The binder covers a broad, largely greasy face of a helix-turn-helix protein from Actinomycetes. One of its strands extends an exposed target strand, its long second helix lies over neighboring target helices, and its far end meets a loop carrying both greasy and charged groups. Every structure here, and every statement about stronger or weaker binding, comes from computation; nothing has been measured.

Target sequence: MTAVTVGDLIRRRRDLVRRSQMDLAHEIGISPRHLSFVELGRSKPSPEVIMAIARHLDLPLRERNDWLLAAGYTPRFPETPLTDPALSGVRTSLQTLLDAHDPFPGAAIDGQWNVRLTNEAGRRLISGIPEEIRGMPTNLFRTAAHMRPGNPVNT

Starting binder sequence: MSKKKDEDDLELDAQLAPLVKDPKLRKRVIKAFRNLRKRIRELNKKLGGEYIIEARGLALPLFLANPDDPDGDPVIALVVMLSVFREEKDDD

Computed backbone of the complex, before any changes:
Amino acid sequence: MTAVTVGDLIRRRRDLVRRSQMDLAHEIGISPRHLSFVELGRSKPSPEVIMAIARHLDLPLRERNDWLLAAGYTPRFPETPLTDPALSGVRTSLQTLLDAHDPFPGAAIDGQWNVRLTNEAGRRLISGIPEEIRGMPTNLFRTAAHMRPGNPVNT
Amino acid sequence: MSKKKDEDDLELDAQLAPLVKDPKLRKRVIKAFRNLRKRIRELNKKLGGEYIIEARGLALPLFLANPDDPDGDPVIALVVMLSVFREEKDDD
């Protein structure tokens, strides 16, 4: 997958959501031949065409950035860290939602699996895991990797 | 995303069925995720398009024991993965 084109990515997503080339081309206002050339890598789509396809295929925003990058364009959806001061209202609203989930554990994690918000039950659960295992901030991927039972790697 | 709410609920139920055998508990988890999605949609409306929140919910039987009830059923946590984006436009 080293030399994956944006055309390859478009085709894979279109197949995943079970959309024909003809129907998609009609929906976005280009000819089916043009869409076929884009998918085959014979024609480089404009950013506007990429975004129209992504929108109609309901592509998540991080993957839309990946499509733009694959075509050689600047990504349009930079990610704002959940810790950013501009997002304090977002964090407050989410904290209220998580607190309403007590006494059952609740947590919000970011795209790197770092725990950014928890309710009281979640804090209790996390506090039982040593910091050298869970990290700082607590990372659920790291925690799962270090606490996995079963077939440990021989050292 | 929002146009797939019913499909998302059905998909979540199918994913939960092997992990959460009790149908009442499964319904509570699905309801919690449904409420989460509703609150995220409301928050996105308040943000006015400058910021866009994408959320994915996870149901995890995280631990074998509840610290307050170690002999009880496994704890099921509401874990949501959040990504927040800005859209950069030509005025950028």
């Amino acid at each position: 997958m080293t030399a994956v084109t944006v055309g390859d990515l478009i085709r894979r997503r279109r197949d995943l959501v079970r959309r024909s080339q003809m129907d998609l081309a009609h929906e976005i206002g280009i000819s089916p031949r043009h869409l076929s050339f884009v998918e085959l890598g014979r024609s480089k789509p404009s950013p506007e065409v990429i975004m129209a396809i992504a929108r109609h295929l309901d592509l998540p925003l991080r993957e839309r950035n990946d499509w733009l990058l694959a075509a050689g364009y600047t990504p349009r959806f930079p990610e704002t860290p959940l810790t950013d001061p501009a997002l304090s209202g977002v964090r407050t609203s989410l904290q209220t939602l998580l607190d309403a989930h007590d006494p059952f554990p609740g947590a919000a994690i970011d795209g790197q699996w770092n725990v950014r918000l928890t309710n009281e039950a979640g804090r209790r659960l996390i506090s039982g895991i040593p910091e050298e295992i869970r990290g700082m901030p607590t990372n659920l991927f790291r925690t799962a990797a270090h606490m996995r039972p079963g077939n440990p790697v021989n050292t | 995303m929002s146009k797939k709410k019913d499909e998302d609920d059905l998909e979540l139920d199918a994913q939960l069925a092997p992990l959460v055998k009790d149908p009442k508990l499964r319904k509570r988890v699905i309801k919690a995720f449904r409420n989460l999605r509703k609150r995220i949609r409301e928050l996105n409306k308040k943000l006015g398009g400058e910021y866009i929140i994408e959320a994915r919910g996870l149901a995890l039987p995280l631990f074998l024991a509840n610290p307050d009830d170690p002999d009880g059923d496994p704890v099921i946590a509401l874990v949501v993965m959040l990504s927040v984006f800005r859209e950069e436009k030509d005025d950028d």

In the starting design, binder strand 2 (Leu78 to Arg86) pairs backbone to backbone with target Pro105, Ala107 and Ile109, then with Thr80 and Pro78. Binder helix 2 places Leu36, Leu43 and Leu47 against target Leu97, Ser93 and Val90. Phe85 sits among target Leu61, Arg62, Phe77 and Glu79, while Glu54 hydrogen-bonds to the backbone of target Leu61. This design is the first reference.

**Mutant 1: Val84→Gln / Arg86→Tyr**

Versus the reference, the Val84→Gln / Arg86→Tyr mutant is probably the weaker binder, so the reference stays. Both positions lie late in strand 2, where their backbones pair with target Thr80 and Pro78. Val84 also packs against target Leu87. In the mutant, Gln84 reaches the backbone of Thr80 through its side chain and Tyr86 rests on Arg76, but both backbone pairings and the Leu87 contact disappear. Losing a greasy contact to a polar side chain may contribute; the two replacements cannot be separated.

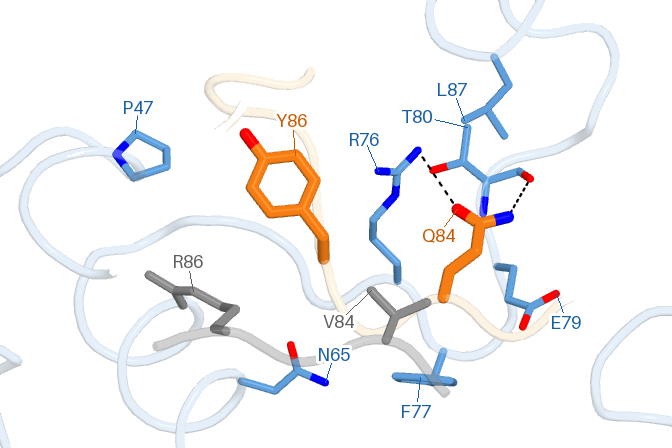
Val84→Gln / Arg86→Tyr, with the old side chains gray, the new ones orange and target residues including Arg76, Thr80 and Leu87 blue; the old binder is laid onto the new pose. The close-ups each come from a single predicted structure, whose polar contacts are dashed; the description keeps to bonds found in a majority of the models.

**Mutant 2: Met81→Glu**

Per the model, Met81→Glu probably leaves recognition of the target intact, and the reference stays. Met81, in the middle of strand 2, lies against target Ile109, Gly111 and Trp113. Glu81 keeps the first two and gives up Trp113. The retained contacts probably offset the switch from a greasy side chain to a charged one.

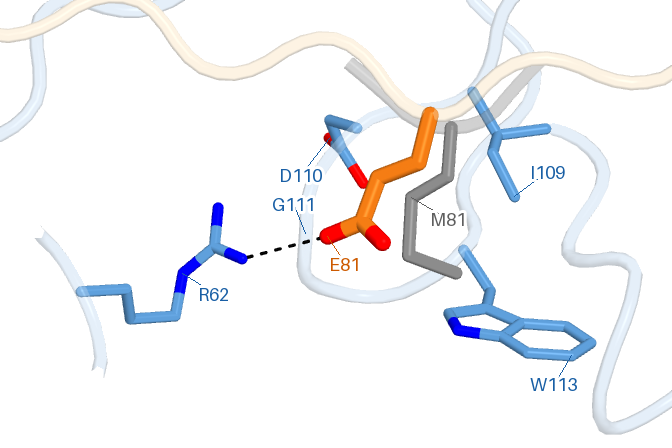
Met81→Glu beside target Ile109, Gly111 and Trp113.

**Mutant 3: Ile40→Leu / Phe85→Tyr**

Bottom line on Ile40→Leu / Phe85→Tyr: poorer binding is predicted, and the reference is unchanged. Ile40, on helix 2, has no lasting target contact; Leu40 only grazes target Leu94 and Leu97. On strand 2, Tyr85 keeps Phe85's contacts with target Leu61, Phe77 and Glu79 but loses Arg62. The added polar group may suit this mostly greasy pocket less well, though the pair leaves the blame unassigned.

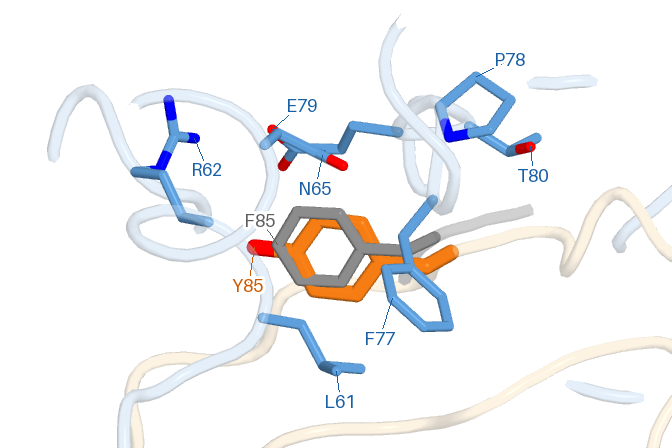
Phe85→Tyr among target Leu61, Arg62, Phe77 and Glu79.

**Mutant 4: Lys4→Arg**

Versus the reference, the Lys4→Arg mutant is probably an equally good binder; the reference stays. Lys4, on helix 1, lightly touches target Asp58, and Arg4 has no lasting contact. The positive charge is kept at a spot that engages the target only weakly, which probably explains the small effect.

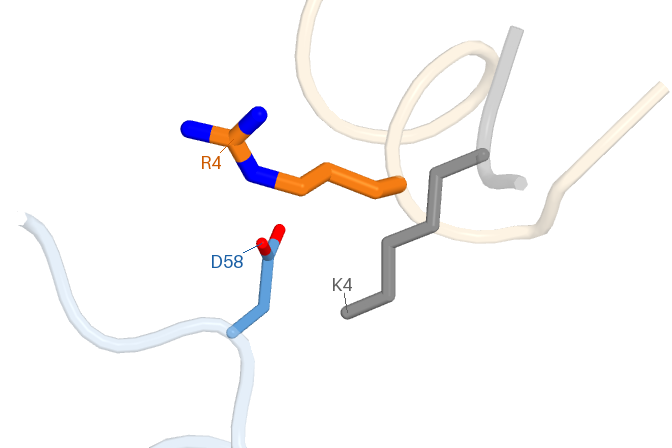
Lys4→Arg near target Asp58.

**Mutant 5: Ile76→Leu**

Per the model, Ile76→Leu probably leaves recognition of the target intact, so the reference stays. This strand 2 residue grazes target Pro105 before and after. Leucine matches isoleucine in size and greasiness, so little change is expected.

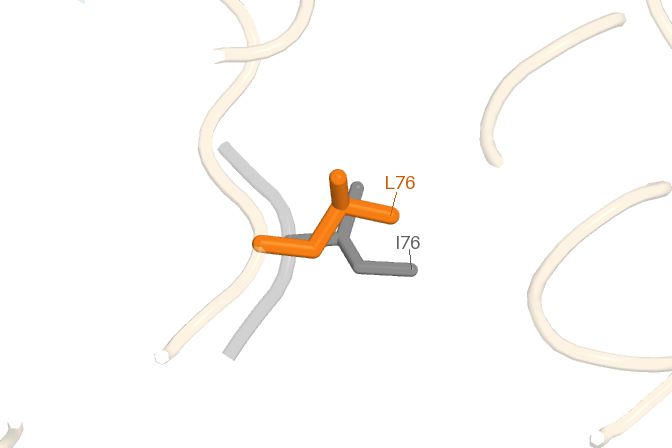
Ile76→Leu on binder strand 2, with no target residue close enough to be drawn.

**Mutant 6: Leu58→Met**

Bottom line on Leu58→Met: improved binding is predicted, and this mutant becomes the reference. Leu58, on strand 1, merely brushes target Trp113. Met58 makes light contacts with Ile109, Trp113, Pro152, Val153 and Asn154. The pose also shifts: Gln15 and Leu16 on helix 1 now rest on target Val153, and Arg28 hydrogen-bonds to the backbone of His101, while Leu62 leaves Leu125. Methionine's longer, flexible side chain probably helps it reach the loop at 152 to 154.

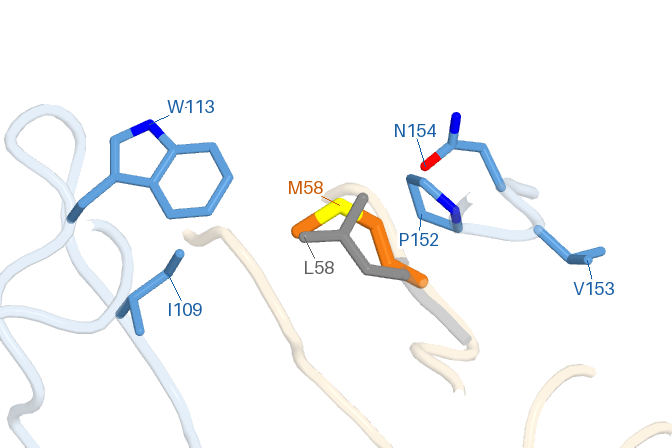
Leu58→Met beside target Ile109, Trp113, Pro152, Val153 and Asn154.

**Mutant 7: Gly57→Gln / Met81→Ile**

Versus the reference, the Gly57→Gln / Met81→Ile mutant is probably an equally good binder, and the reference stays. Gly57, on strand 1, pairs through its backbone with target Thr155; Gln57 has no lasting contact. Ile81 keeps Ile109 but trades Trp113 for Leu140. The pose shifts, and helix 1 leaves Val153 while Val29 and Ala32 on helix 2 meet target Phe104. New greasy contacts may balance those lost.

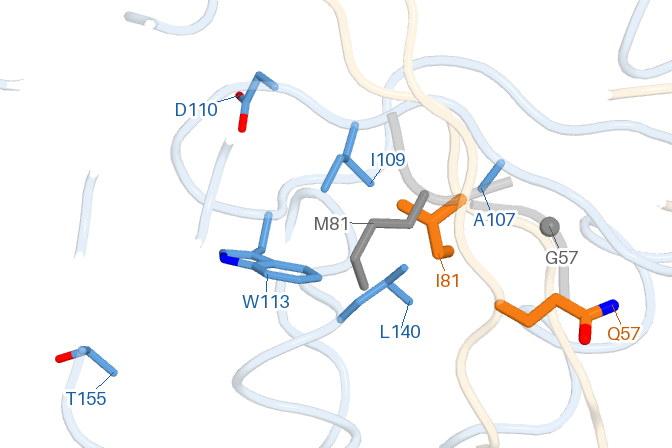
Gly57→Gln / Met81→Ile, with target Ile109, Trp113, Leu140 and Thr155 among the residues drawn.

**Mutant 8: Ala59→Ser / Asp90→Gly**

Per the model, Ala59→Ser / Asp90→Gly probably impairs recognition of the target; the reference stays. Ala59, on strand 1, pairs backbone to backbone with target Val153, and Ser59 makes no lasting contact. Asp90, in the tail loop, has no steady partner, while Gly90 grazes target Arg76. Helix 1 also leaves Val153. The lost pairing is a likely factor, but the removed negative charge could matter too.

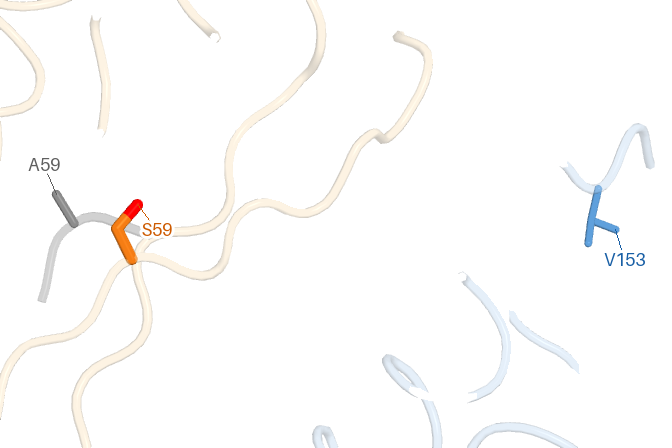
Ala59→Ser beside target Val153.

**Mutant 9: Met58→Ser / Leu60→Val**

Bottom line on Met58→Ser / Leu60→Val: binding is predicted to be unaffected, and the reference stays. Both residues sit on strand 1. Ser58 gives up methionine's many light touches but hydrogen-bonds to target Asn154. Val60 exchanges Leu60's packing on Pro152 for light contact with Pro149, Gly150 and Pro152. The polar link to Asn154 may compensate for the smaller side chains.

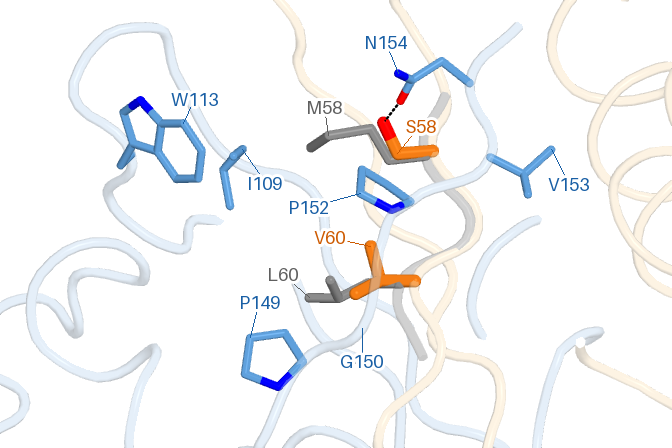
Met58→Ser / Leu60→Val near target Trp113, Pro149, Pro152 and Asn154.

**Mutant 10: Glu54→Lys / Leu60→Val**

Versus the reference, the Glu54→Lys / Leu60→Val mutant is probably much the weaker binder, so the reference stays. Glu54, on strand 1, packs on target Pro60 and Leu61 and hydrogen-bonds to the backbone of Leu61; Lys54 keeps none of this. Val60 now only grazes Ala144, and the pose shifts. Because Leu60→Val is tolerated alongside Ser58, the charge reversal at 54 is the likelier problem, though not proven alone.

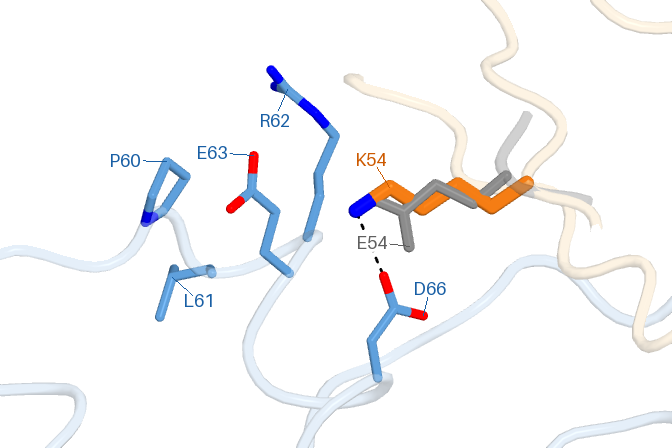
Glu54→Lys near target Pro60, Leu61, Arg62, Glu63 and Asp66.

**Mutant 11: Arg56→Asn / Leu78→Arg**

Per the model, Arg56→Asn / Leu78→Arg probably impairs recognition of the target, and the reference stays. Arg56, on strand 1, lightly touches target Asn154 and Thr155; Asn56 touches Arg62 instead. Leu78, on strand 2, packs on target His101 and pairs with the backbones of Pro105 and Ala107, whereas Arg78 barely meets Pro105. Putting a large charged group in a greasy, paired position is a plausible cause, but the replacements are not isolated.

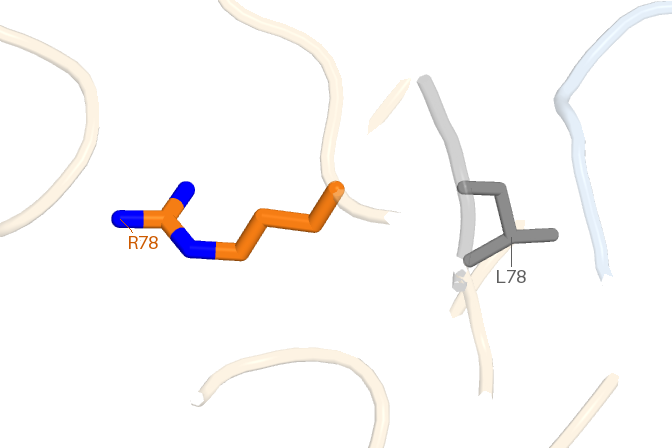
Leu78→Arg, with the old binder laid onto the new pose and no target residue close enough to be drawn.

**Mutant 12: Met81→Val**

Bottom line on Met81→Val: binding is predicted to be unaffected, and the reference stays. Val81 keeps target Ile109 and swaps Trp113 for Leu140, just as Ile81 does. The pose shifts in the same way too, with helix 1 leaving Val153 and helix 2 gaining Phe104. One greasy neighbor probably stands in for another.

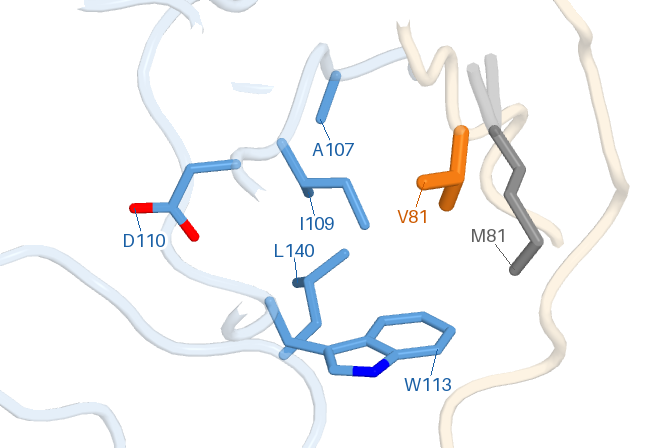
Met81→Val near target Ile109, Trp113 and Leu140.

**Mutant 13: Met58→Ile**

Versus the reference, the Met58→Ile mutant is probably the weaker binder; the reference stays. Ile58 touches only target Ile109, losing Trp113 and the loop at 152 to 154. Helix 1 leaves Val153 as well. The shorter, branched side chain probably cannot replace methionine's reach, and unlike Ser58 it has no polar link to Asn154.

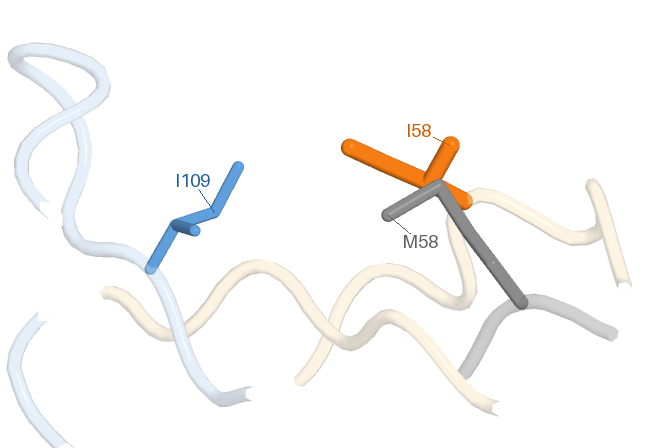
Met58→Ile beside target Ile109, with the old binder laid onto the new pose.

**Mutant 14: Pro61→Trp / Ala77→Lys**

Per the model, Pro61→Trp / Ala77→Lys probably impairs recognition of the target severely, and the reference stays. Pro61, on strand 1, pairs with the backbone of target Gly150 and packs on Gly150 and Asn151. Ala77, on strand 2, packs on Pro105. The mutant's placement is too uncertain to read new contacts from. Added bulk at 61 or charge at 77 could be disruptive, but nothing here tells them apart.

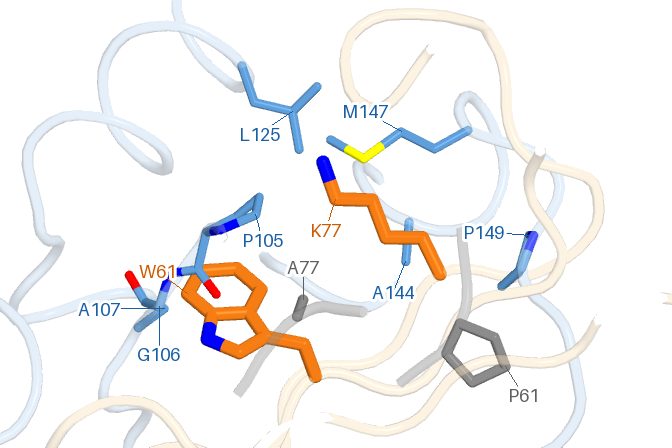
Pro61→Trp / Ala77→Lys, laid onto the earlier design's pose, with target Pro105, Met147 and Pro149 among the residues drawn.

**Mutant 15: Arg56→Glu / Phe63→Tyr**

Bottom line on Arg56→Glu / Phe63→Tyr: improved binding is predicted, and this mutant becomes the reference. Both positions are on strand 1. Arg56 only brushes target Asn154 and Thr155, while Glu56 packs on Asn154 and hydrogen-bonds to it. Tyr63 retains backbone pairing with Arg148 and contact with Gly150, and adds packing on Arg148. More polar side chains probably suit this edge, but the gain belongs to the pair.

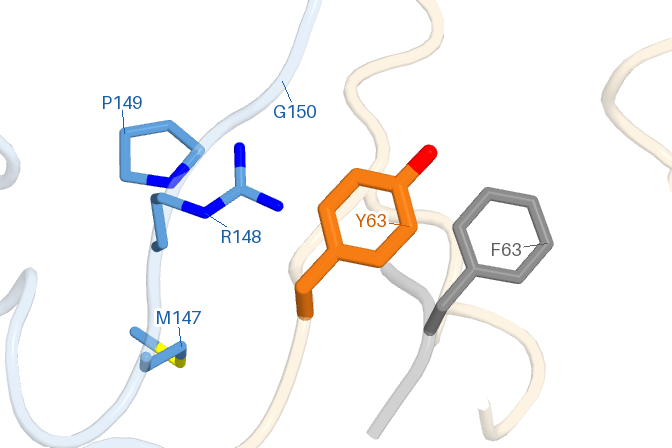
Phe63→Tyr beside target Met147, Arg148, Pro149 and Gly150.

**The final design**

The last reference is the overall best. It carries Arg56→Glu, Leu58→Met and Phe63→Tyr, and is predicted to bind far better than the starting design.

Final binder sequence: MSKKKDEDDLELDAQLAPLVKDPKLRKRVIKAFRNLRKRIRELNKKLGGEYIIEAEGMALPLYLANPDDPDGDPVIALVVMLSVFREEKDDD

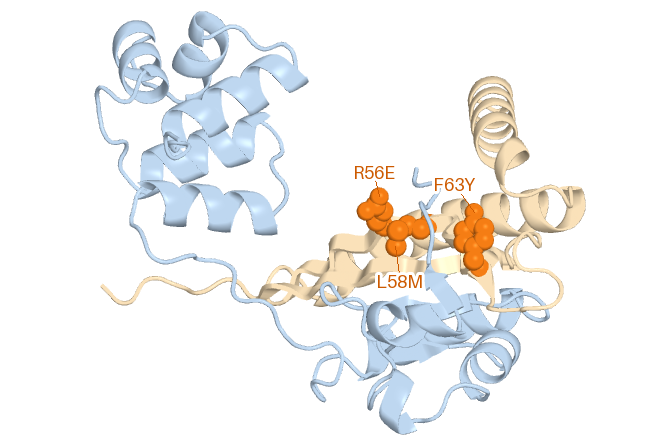
The whole final complex, with the target pale blue, the binder pale orange and the side chains that differ from the start shown as orange spheres.

**What this target wants from a binder**

The predictions favor a binder that pairs along two target stretches: Pro105 to Ile109 with strand 2, and Arg148 to Val153 with strand 1. Leu78 should stay greasy opposite His101, and Phe85 aromatic and free of added polarity among Leu61, Arg62 and Phe77, although both lessons come from paired replacements. Val84 and Arg86 are best left alone for the same reason, as are small Ala59, Pro61 and Ala77.

Position 58 gives the clearest lesson. It needs to engage the loop around Asn154, which Met58 does by reach and Ser58 by hydrogen bonding, while Leu58 and Ile58 fall short. Nearby, Glu56 and Tyr63 are favored together. Position 54 appears to want a negative side chain that can hold Leu61's backbone; lysine is best avoided.

Position 81 is forgiving, accepting Met, Glu, Val and, alongside Gln57, Ile. Conservative replacements at 4 and 76 also change little. Helix 1's contact with Val153 is a poor guide by itself, since it disappears in equal and weaker mutants alike.